The target is a DUF4440 domain-containing protein from Pseudomonadota, and its sequence, possibly one domain of a longer protein, is this: MATSIHGNQTMNETDEVLAVAGRRATAMMAADVEGVALLLDERCVYTHSSGLTDTKESYIAALRKQAYIYHAVETVAVEHAVIIGHLVILNSVMRVSMTVKATGTSVDRKIKVTEMWVRDQEGPGWKLLISHSTNLA

The binder is a 67-residue minibinder, and the design we started from reads: QEDEEELSEEEREIAEQFERYFRLYMRALREAAKDLSDEEREELFAYLAWLFRQDLEEELEQLRARQ

This is the structural model for those sequences.
């Protein structure tokens, strides 16, 4: 019986990514834009539940302008988590409460989010490469 | 009978949107996936295709519930 090199004696990549995703959520709620930026891959593609797609640059620019003000970013459930080489893919249900500055509209809803995290080549951490959100009914 | 064609058209637009997202993400993944084995890349493609199919089916379900 082959023993997994990613065995339970050490934190596995999924646990590491969940912790980093939690740090991103905390930074978002604290309006810590630089903290968010550190966790995004330079090639990041960020698709919001509205259908709008941002690059890292445009998403961070929007955060600096406080275009999105996050009150809650919470993982309700992790439906799937898969490790493929140096990539971790999370498919989660999240609760997001936020205000869109341009319209003053507040939303508080559950969304389905697929996140693709890549191991950071410059350190021991992970960076978000893709975020894709859809609304739940 | 014309209503069936209109509903099919709207459903097709949603499916095409999801296909565009899938292509965008595969392009974004190209460099990050470069060091994966052929088997790992096939697994990545299959898993993403499966996930986006689930998302598409959910969106179509929501569309049908509104009609």
């Amino acid at each position: 019986m082959a023993t997994s090199i990613h065995g339970n004696q050490t934190m596995n990549e999924t646990d590491e990514v969940l912790a980093v995703a939690g740090r991103r959520a905390t930074a978002m709620m604290a309006a810590d834009v630089e903290g968010v930026a550190l966790l995004l891959d330079e090639r990041c593609v960020y698709t919001h539940s509205s259908g709008l797609t941002d690059t890292k640059e445009s998403y961070i620019a929007a955060l600096r302008k406080q275009a999105y003000i996050y009150h809650a970013v919470e993982t309700v459930a992790v439906e799937h988590a898969v490790i493929i080489g140096h990539l971790v893919i999370l498919n989660s249900v999240m609760r997001v409460s936020m205000t869109v500055k341009a319209t003053g509209t507040s939303v508080d809803r559950k969304i389905k989010v697929t996140e693709m995290w890549v191991r950071d080549q410059e350190g021991p951490g992970w960076k978000l490469l893709i975020s894709h959100s859809t609304n739940l009914a | 009978q014309e209503d069936e064609e209109e509903l099919s058209e709207e459903e097709r637009e949603i499916a095409e949107q999801f296909e565009r997202y899938f292509r965008l993400y595969m392009r974004a993944l190209r460099e990050a996936a470069k060091d994966l084995s052929d088997e790992e890349r096939e697994e990545l493609f299959a898993y993403l295709a499966w996930l986006f199919r689930q998302d598409l089916e959910e969106e179509l379900e929501q569309l049908r519930a509104r009609q």

Let me walk you around the site first. Most of it lies on the target's strands, and much of it is greasy: Val45, Val82, Ile84, Leu87, Ile89, Met116, Val118, Leu129 and Ile130. Among these sit polar residues, including Thr47, Thr53, His80, Asn91, Lys112, Thr114, His132 and Asn135. Loops add Arg43, Gly85, His86, Leu136 and Ala137. The binder meets this surface with its helices 2 and 3, and with Leu36 in the loop between them.

One caution before we begin: the structures are computed, and everything said about binding is presumably a reasonable guess from a structure prediction model, with nothing measured. At each step, the mutations were made on the best design so far, which I'll call the baseline.

## Step 1: positions 29 and 47

This step put isoleucine in place of Leu29 in helix 2 and isoleucine in place of Tyr47 in helix 3. Per the model, binding relative to the baseline moved neither up nor down. Ile29 kept all of Leu29's packing, on the target's Met116, Leu129 and Ile130. Tyr47 had packed on Val82 and Ile89, and Ile47 held only Val82. The binder's Leu44 and Leu48 picked up Ile89, which may be why the swap cost nothing. The baseline stayed as it was.

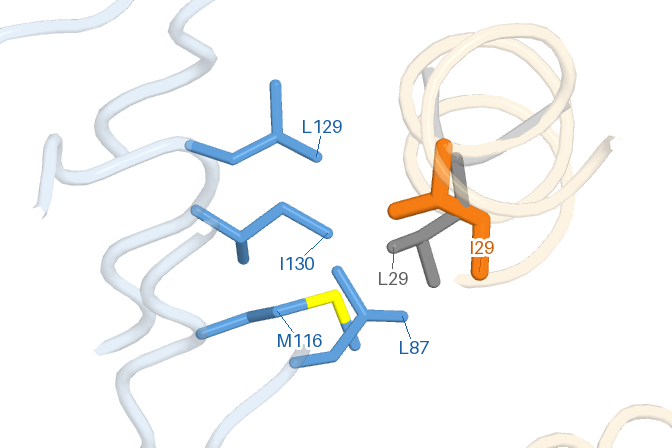
Isoleucine in place of the binder's Leu29, with the old side chain in gray, the new one in orange, and the target's Leu87, Met116, Leu129 and Ile130 in blue. Only one of the repeated predictions is pictured each time, with dashes for its possible hydrogen bonds; a bond that most other predictions lack is treated as absent in the text.

## Step 2: positions 46 and 52

Here we had serine in place of Ala46 and valine in place of Phe52, both in helix 3. The double variant's affinity for the target was estimated to be far lower than that of the baseline. Position 46 had no steady target contact before or after. Phe52 had packed on the target's His132, and Val52 lost that contact. Over in helix 2, Tyr21 also let go of Thr47, His132 and the backbone of Gly51. I'd infer that the lost packing around His132 hurt, though the two mutations weren't separated. Neither was kept.

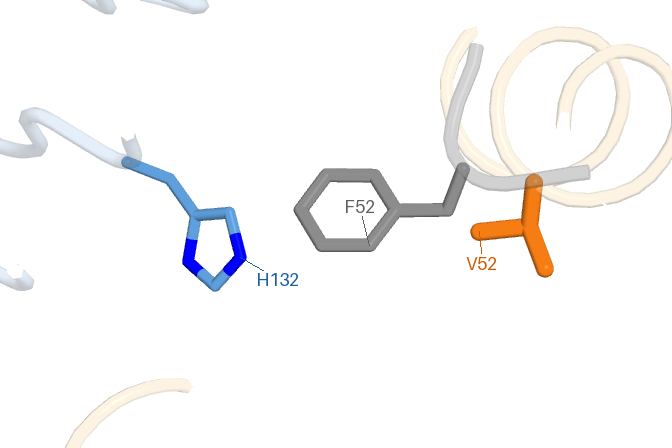
Valine in place of the binder's Phe52, shown beside the target's His132.

## Step 3: positions 36 and 52

Next came tyrosine in place of Leu36, in the loop, and glutamine in place of Phe52. For this pair, predicted binding to the target was much lower. That may surprise you, because Tyr36 made more contacts than Leu36 had. Leucine packed on Ile84 and His86; tyrosine packed on Ile84, Gly85, His86 and Leu87, and its side chain hydrogen-bonded to the backbone of Ile84, His86 and Leu87. Gln52, however, lost His132 altogether. A plausible reading is that a polar, non-aromatic side chain was a poor stand-in for phenylalanine there, but the pair can't prove it. The baseline didn't change.

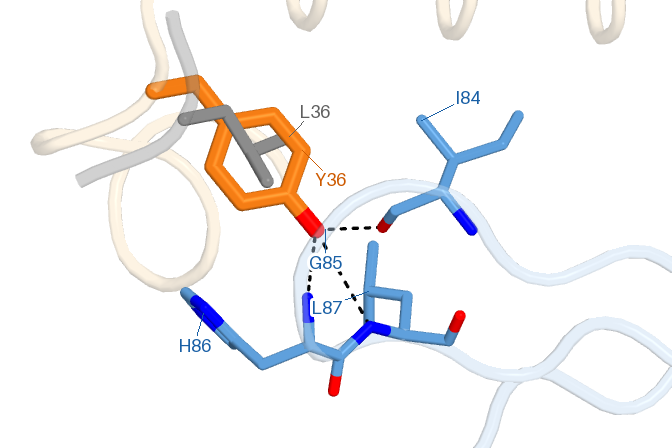
Tyrosine in place of the binder's Leu36, near the target's Ile84, Gly85, His86 and Leu87.

## Step 4: positions 36 and 40

Tyrosine in place of Leu36 came back, this time with glutamine in place of Glu40, at the start of helix 3. My guess, going by the model, is that the pair left binding unchanged. Tyr36 made the same broad set of contacts as in the previous step. Glu40 had packed on the target's Ile84, while Gln40 made only passing contact with Ile84 and Gly85. Since Tyr36 was tolerated here, it probably wasn't enough by itself to cause the earlier drop, which shifts suspicion towards Gln52. Neither mutation was carried forward.

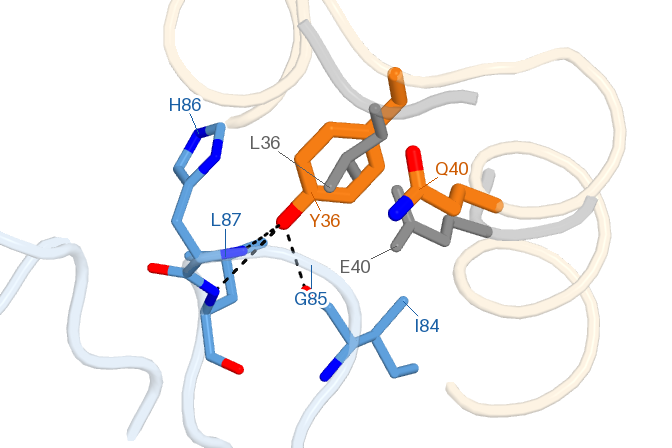
Tyrosine in place of the binder's Leu36 and glutamine in place of its Glu40, near the target's Ile84, Gly85, His86 and Leu87.

## Step 5: position 47

This step made a single mutation, threonine in place of Tyr47 in helix 3. It was evaluated computationally for its effect on binding to the target, and the call was favorable. Tyr47 had packed on Val82 and Ile89, and Thr47 kept only Ile89. Nearby, Leu48 gained Ile89, Glu58 gained Leu136 and Glu59 gained Thr134. On the other side of the ledger, Ala28 lost Ile130 and Asp55 lost its salt bridge with Lys112. Perhaps the smaller side chain let its neighbors settle better, but the contacts don't fully explain the gain. Thr47 was carried forward into a new baseline.

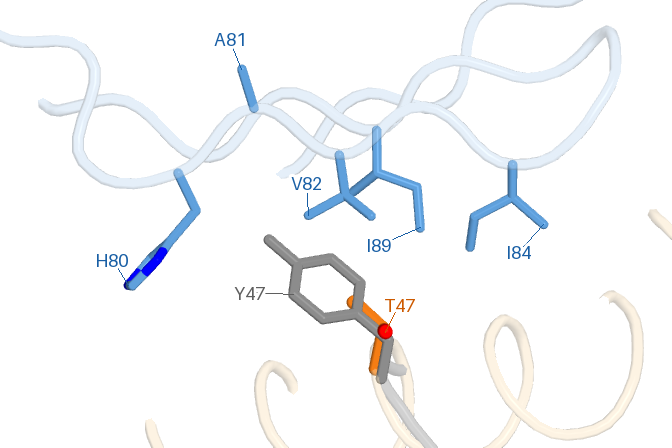
Threonine in place of the binder's Tyr47, near the target's His80, Ala81, Val82, Ile84 and Ile89.

## Step 6: positions 32 and 36

On that new baseline, we tried valine in place of Ala32, late in helix 2, and glycine in place of Leu36 in the loop. The double variant was annotated as affinity-lowering by the model. Ala32 had packed on Val118, and its backbone had hydrogen-bonded to His86. Val32 packed on Val118 and Leu87, but that hydrogen bond was gone. Leu36 had covered Ile84 and His86; Gly36 touched nothing steadily. Glycine has no side chain to pack with, so that loss is a likely contributor, though the two changes weren't tested apart. Both were dropped.

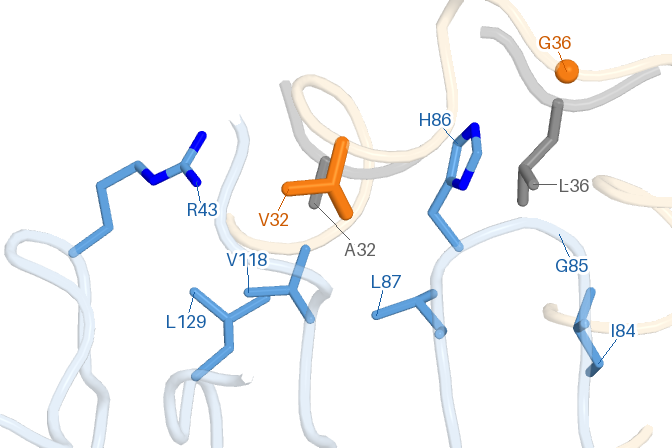
Valine in place of the binder's Ala32 and glycine in place of its Leu36, near the target's Arg43, Ile84, Gly85, His86, Leu87, Val118 and Leu129.

## Step 7: position 25

Glutamine in place of Tyr25, in the middle of helix 2, was the only mutation here. Per the model, binding relative to the baseline moved downward. Look at what Tyr25 was doing: it packed on the target's Val45, Ile130 and His132, and hydrogen-bonded to Thr47 and His132. Gln25 kept the packing on Ile130 and the hydrogen bond to His132, and lost the rest. Glutamine can hydrogen-bond, but it has no aromatic ring, and that probably accounts for much of the lost packing. Tyr25 stayed in the baseline.

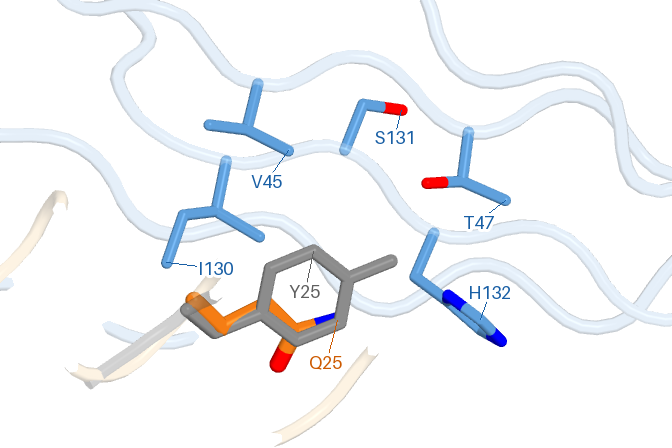
Glutamine in place of the binder's Tyr25, near the target's Val45, Thr47, Ile130, Ser131 and His132.

## Step 8: positions 24 and 48

This step combined arginine in place of Leu24 in helix 2 with phenylalanine in place of Leu48 in helix 3. The double variant's affinity for the target was estimated to be higher than that of the baseline. Arg24 kept Leu24's packing on Val45 and added Thr53. Leu48 had packed on Ile89 and Met116; Phe48 kept Met116, gave up Ile89, and gained Thr114 and Ile130. Leu44 took up Ile89. The larger aromatic side chain may have filled this greasy area better, but we can't divide the credit between the two. Both were carried forward, so the baseline now had Arg24, Thr47 and Phe48.

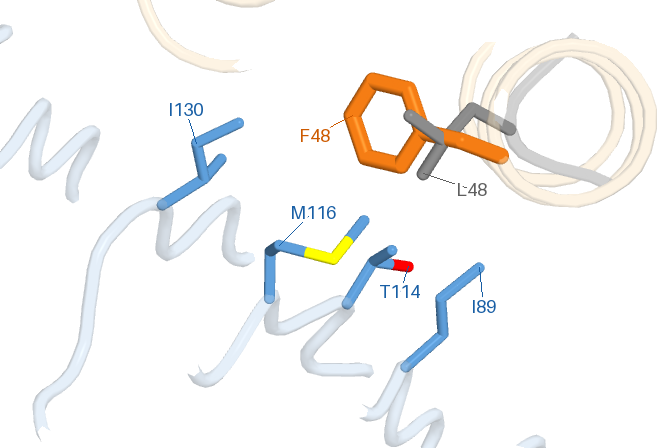
Phenylalanine in place of the binder's Leu48, near the target's Ile89, Thr114, Met116 and Ile130.

## Step 9: positions 17 and 43

Now arginine in place of Gln17, in helix 2, and arginine in place of Glu43, in helix 3. For this pair, predicted binding to the target was steady. Position 17 had no steady contact with either residue. At position 43, glutamate had packed on the target's Ile84, and arginine did the same, despite the reversed charge. Tyr21 also came to pack on Gly51. With the direct contacts so little altered, a flat result seems reasonable. The baseline kept Gln17 and Glu43.

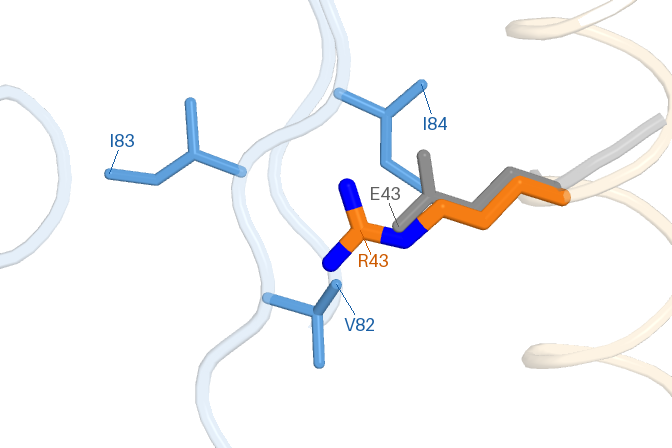
Arginine in place of the binder's Glu43, near the target's Val82, Ile83 and Ile84.

## Step 10: positions 25 and 33

We returned to helix 2 with asparagine in place of Tyr25 and leucine in place of Ala33. My guess from the prediction is that the pair weakened binding, and by a large margin. Asn25 packed only on Ile130; Tyr25's contacts with Val45, Thr47 and His132 all went. Ala33 had brushed against Leu87, whereas Leu33 made no steady contact. Elsewhere, Asp55 lost its hydrogen bond to Thr114 and its packing on His132. Asparagine is short and lacks the ring, so it probably couldn't replace tyrosine, although Leu33 may have added to the damage. Neither was kept.

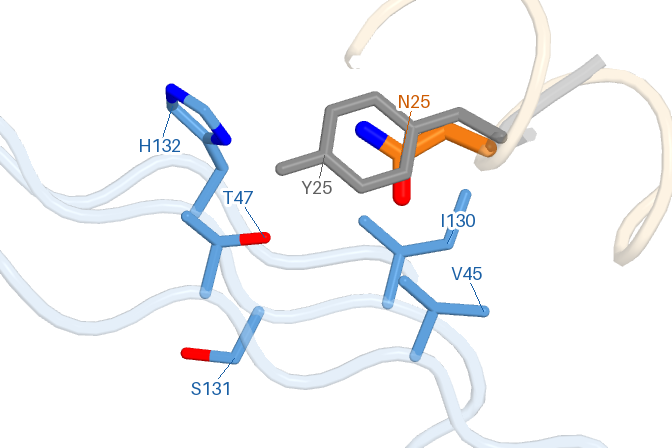
Asparagine in place of the binder's Tyr25, near the target's Val45, Thr47, Ile130, Ser131 and His132.

## Step 11: position 29

The single mutation this time was glutamate in place of Leu29 in helix 2. It was evaluated by the model for its effect on binding to the target, and the call was unfavorable. The contact at the position itself hardly tells you so: Leu29 packed on Met116 in this baseline, and Glu29 did too. Nearby, though, Ala28 lost Leu129 and Glu31 lost Arg43. The likely problem is a negative charge placed among the target's greasy side chains. Leu29 was retained.

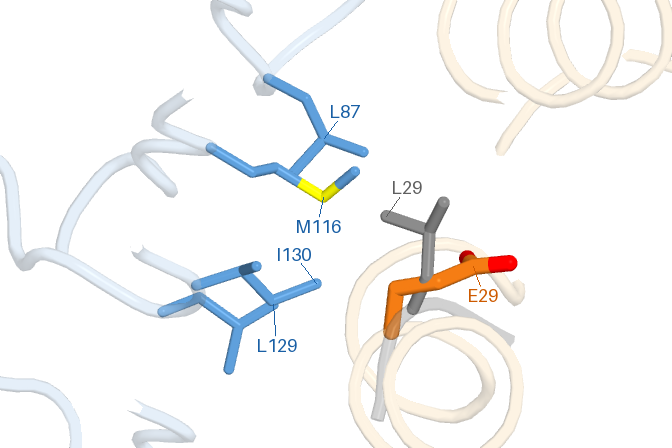
Glutamate in place of the binder's Leu29, near the target's Leu87, Met116, Leu129 and Ile130.

## Step 12: positions 18 and 52

Here, tyrosine replaced Phe18 in helix 2, and valine in place of Phe52 returned in helix 3. The double variant was annotated as affinity-preserving by the model. Phe18 had packed on His132; Tyr18 did that and added a hydrogen bond to it. Val52, unlike its earlier appearance, kept packing on His132 and also reached Thr114. Continued cover over that histidine is a fair explanation for the level result, but we can't say whether Val52 would have managed without Tyr18. The baseline was unchanged.

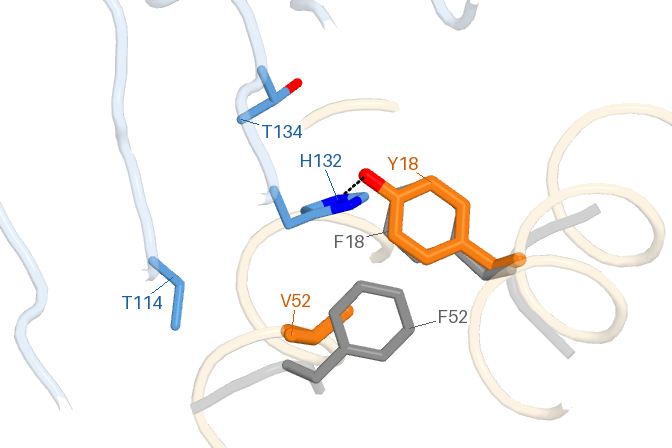
Valine in place of the binder's Phe52 and tyrosine in place of its Phe18, near the target's Thr114, His132 and Thr134.

## Step 13: positions 21 and 59

This pair was threonine in place of Tyr21, in helix 2, and leucine in place of Glu59, in helix 3. Per the model, binding relative to the baseline moved downward. Tyr21 had packed on Thr47 and His132, with its side chain hydrogen-bonded to the backbone of Gly51. Thr21 only grazed Thr47, Thr53 and His132. Glu59 had packed on Thr134, while Leu59 had just a faint contact with Asn135. Threonine is much smaller than tyrosine, which probably explains the thin contact at 21, but the share owed to Leu59 is unknown. Both were set aside.

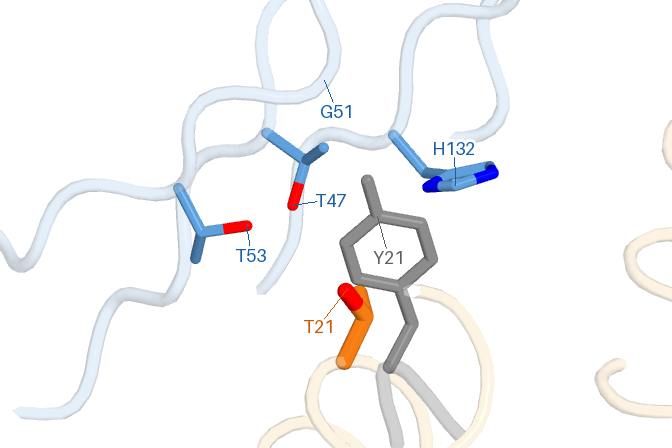
Threonine in place of the binder's Tyr21, near the target's Thr47, Gly51, Thr53 and His132.

## Step 14: positions 29 and 44

Next we had isoleucine in place of Leu29, in helix 2, with alanine in place of Leu44, in helix 3. The double variant's affinity for the target was estimated to be close to that of the baseline. Ile29 packed on Met116 and added Ile130. Leu44 had packed on Ile84, Leu87, Ile89 and Met116, and the much smaller Ala44 held only Ile84. Phe48 gained Ile89 and Ala28 gained Ile130, so neighbors may have made up for the trimmed side chain. Neither mutation was adopted.

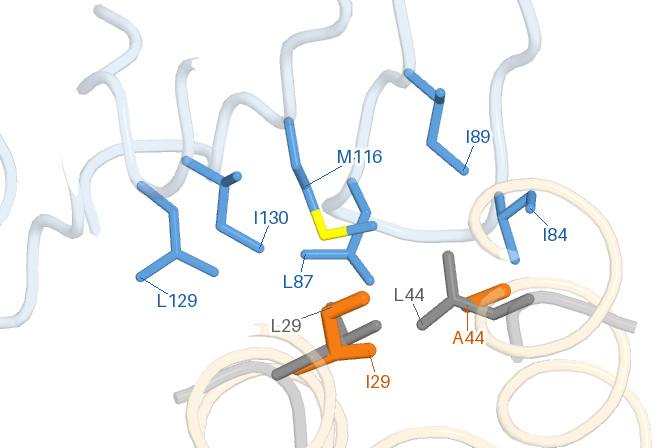
Alanine in place of the binder's Leu44 and isoleucine in place of its Leu29, near the target's Ile84, Leu87, Ile89, Met116, Leu129 and Ile130.

## Step 15: positions 50 and 62

In helix 3, histidine took the place of both Trp50 and Gln62. For this pair, predicted binding to the target was steady. Trp50 had packed on the target's His80, and His50 lost that. At position 62, glutamine's side chain had hydrogen-bonded to the backbone of Asn135. His62 hydrogen-bonded to the backbone of Leu136 instead, and packed on Asn135, Leu136 and Ala137. The fuller contact at 62 may have offset the loss at 50. Trp50 and Gln62 stayed in the baseline.

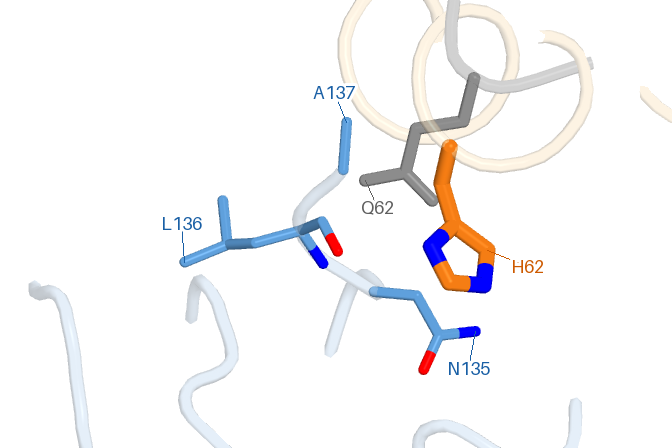
Histidine in place of the binder's Gln62, near the target's Asn135, Leu136 and Ala137.

## Step 16: positions 29 and 51

This step paired methionine in place of Leu29, in helix 2, with histidine in place of Leu51, in helix 3. My guess, following the model, is that the pair left binding unchanged. Met29 kept Met116 and added Ile130. His51 kept Leu51's packing on His80 and Asn91. Asp55 regained a salt bridge with Lys112, while Leu36 lost Leu87 and Thr47 lost Val82. Since both new residues preserved the old direct contacts, the flat outcome makes sense. Neither was taken up.

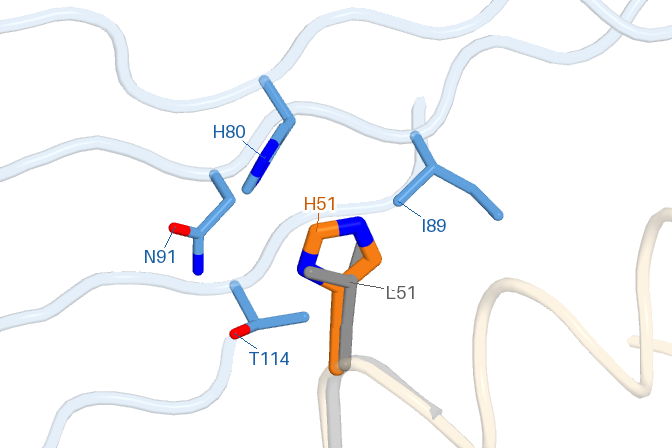
Histidine in place of the binder's Leu51, near the target's His80, Ile89, Asn91 and Thr114.

## Step 17: positions 52 and 62

Valine in place of Phe52 appeared again, now with arginine in place of Gln62, both in helix 3. The pair was evaluated by the model for its effect on binding to the target, and the call was unfavorable. Val52 packed on His132 and Thr114, just as it did alongside Tyr18. Arg62 lost the hydrogen bond to the backbone of Asn135 and made only loose contact with Asn135, Leu136 and Ala137. That lost bond is a reasonable suspect, but Val52 can't be cleared, because Tyr18 wasn't present here. The baseline held.

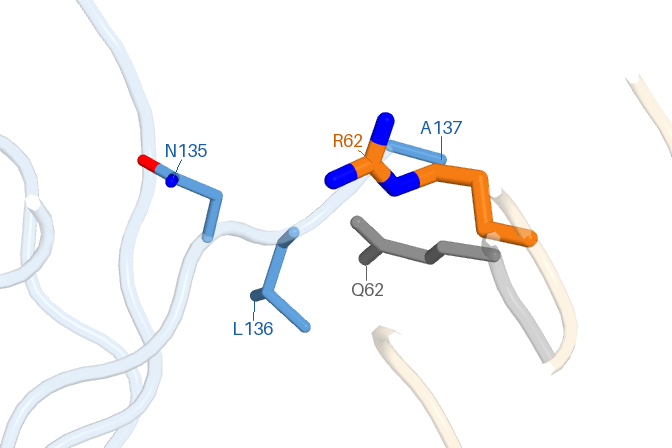
Arginine in place of the binder's Gln62, near the target's Asn135, Leu136 and Ala137.

## Step 18: position 43

Arginine in place of Glu43, in helix 3, was now tried alone. The variant was annotated as affinity-preserving by the model. Arg43 packed on the target's Ile84, as Glu43 had, and the only other change was that Glu59 lost Thr134. It seems that either long side chain can lie against Ile84, whatever its charge. Glu43 remained in the baseline.

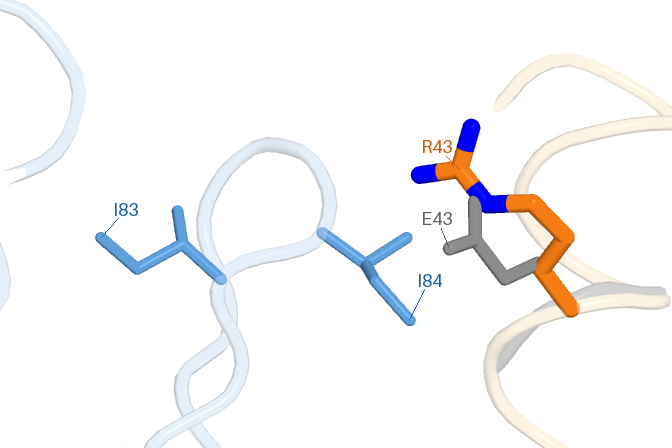
Arginine in place of the binder's Glu43, near the target's Ile83 and Ile84.

## Step 19: position 29

Isoleucine in place of Leu29, in helix 2, was also tested by itself. Per the model, binding relative to the baseline moved neither up nor down. Ile29 kept Met116 and gained Ile130, while Leu36 lost Leu87. Leucine and isoleucine are similar in size and equally greasy, so near-equivalence is no great surprise. Leu29 was kept.

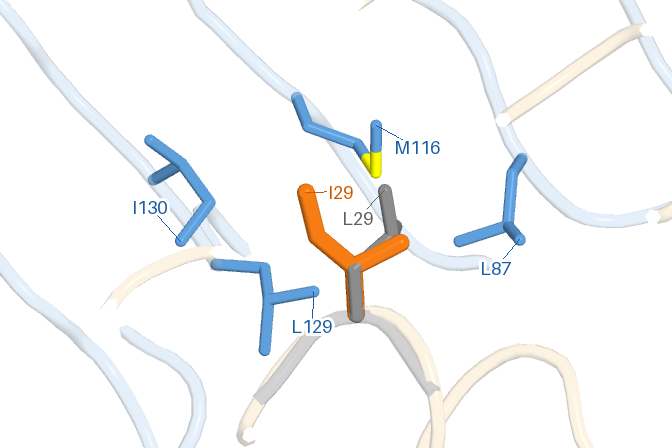
Isoleucine in place of the binder's Leu29, near the target's Leu87, Met116, Leu129 and Ile130.

## Where we ended up

That was the last step. The overall best was the design from step 8, which differs from the start by Arg24, Thr47 and Phe48 and is predicted to bind better than it. Its sequence is: QEDEEELSEEEREIAEQFERYFRRYMRALREAAKDLSDEEREELFATFAWLFRQDLEEELEQLRARQ

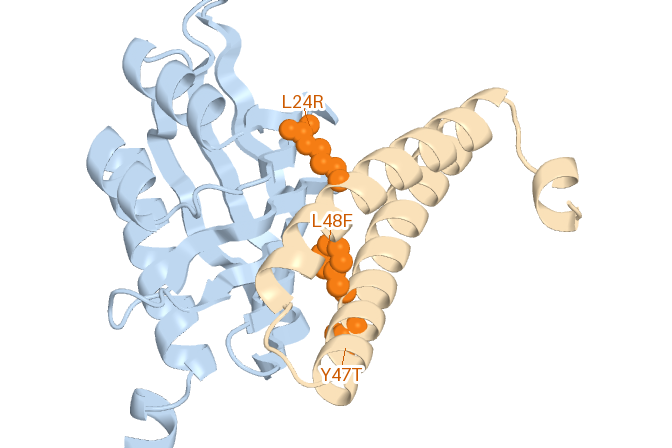
The whole complex, with the target in pale blue, the binder in pale orange, and the side chains that differ from the start, at positions 24, 47 and 48, as orange spheres.

## What this target wants from a binder

So what do the predictions favor? First, tyrosine at position 25, facing Val45, Thr47, Ile130 and His132. Glutamine alone lowered predicted binding, and asparagine fared far worse, though with a partner mutation. Tyrosine at 21 also looks valuable, but its replacement was tested only in a pair.

Around His132, keep aromatic cover. Phe52 is the safe choice: glutamine and valine both appeared in losing pairs, and valine held level only beside Tyr18.

Against Met116 and its greasy neighbors, position 29 wants an uncharged, greasy side chain. Isoleucine served as well as leucine, methionine was tolerated in a pair, and glutamate was unfavorable. At 47, threonine beat tyrosine. Arg24 and Phe48 helped together, and their separate shares remain unknown.

By the loop at Gly85 and His86, position 36 seems to want a real side chain. Leucine works and tyrosine can be tolerated, while glycine appeared in a losing pair. Position 43 accepts glutamate or arginine against Ile84. At 62, glutamine or histidine can hydrogen-bond to the target's backbone near its end; arginine lost that bond in a losing pair.

In short, the predictions advise against stripping the aromatics from 21, 25 and 52, burying a charge at 29, or emptying the loop at 36.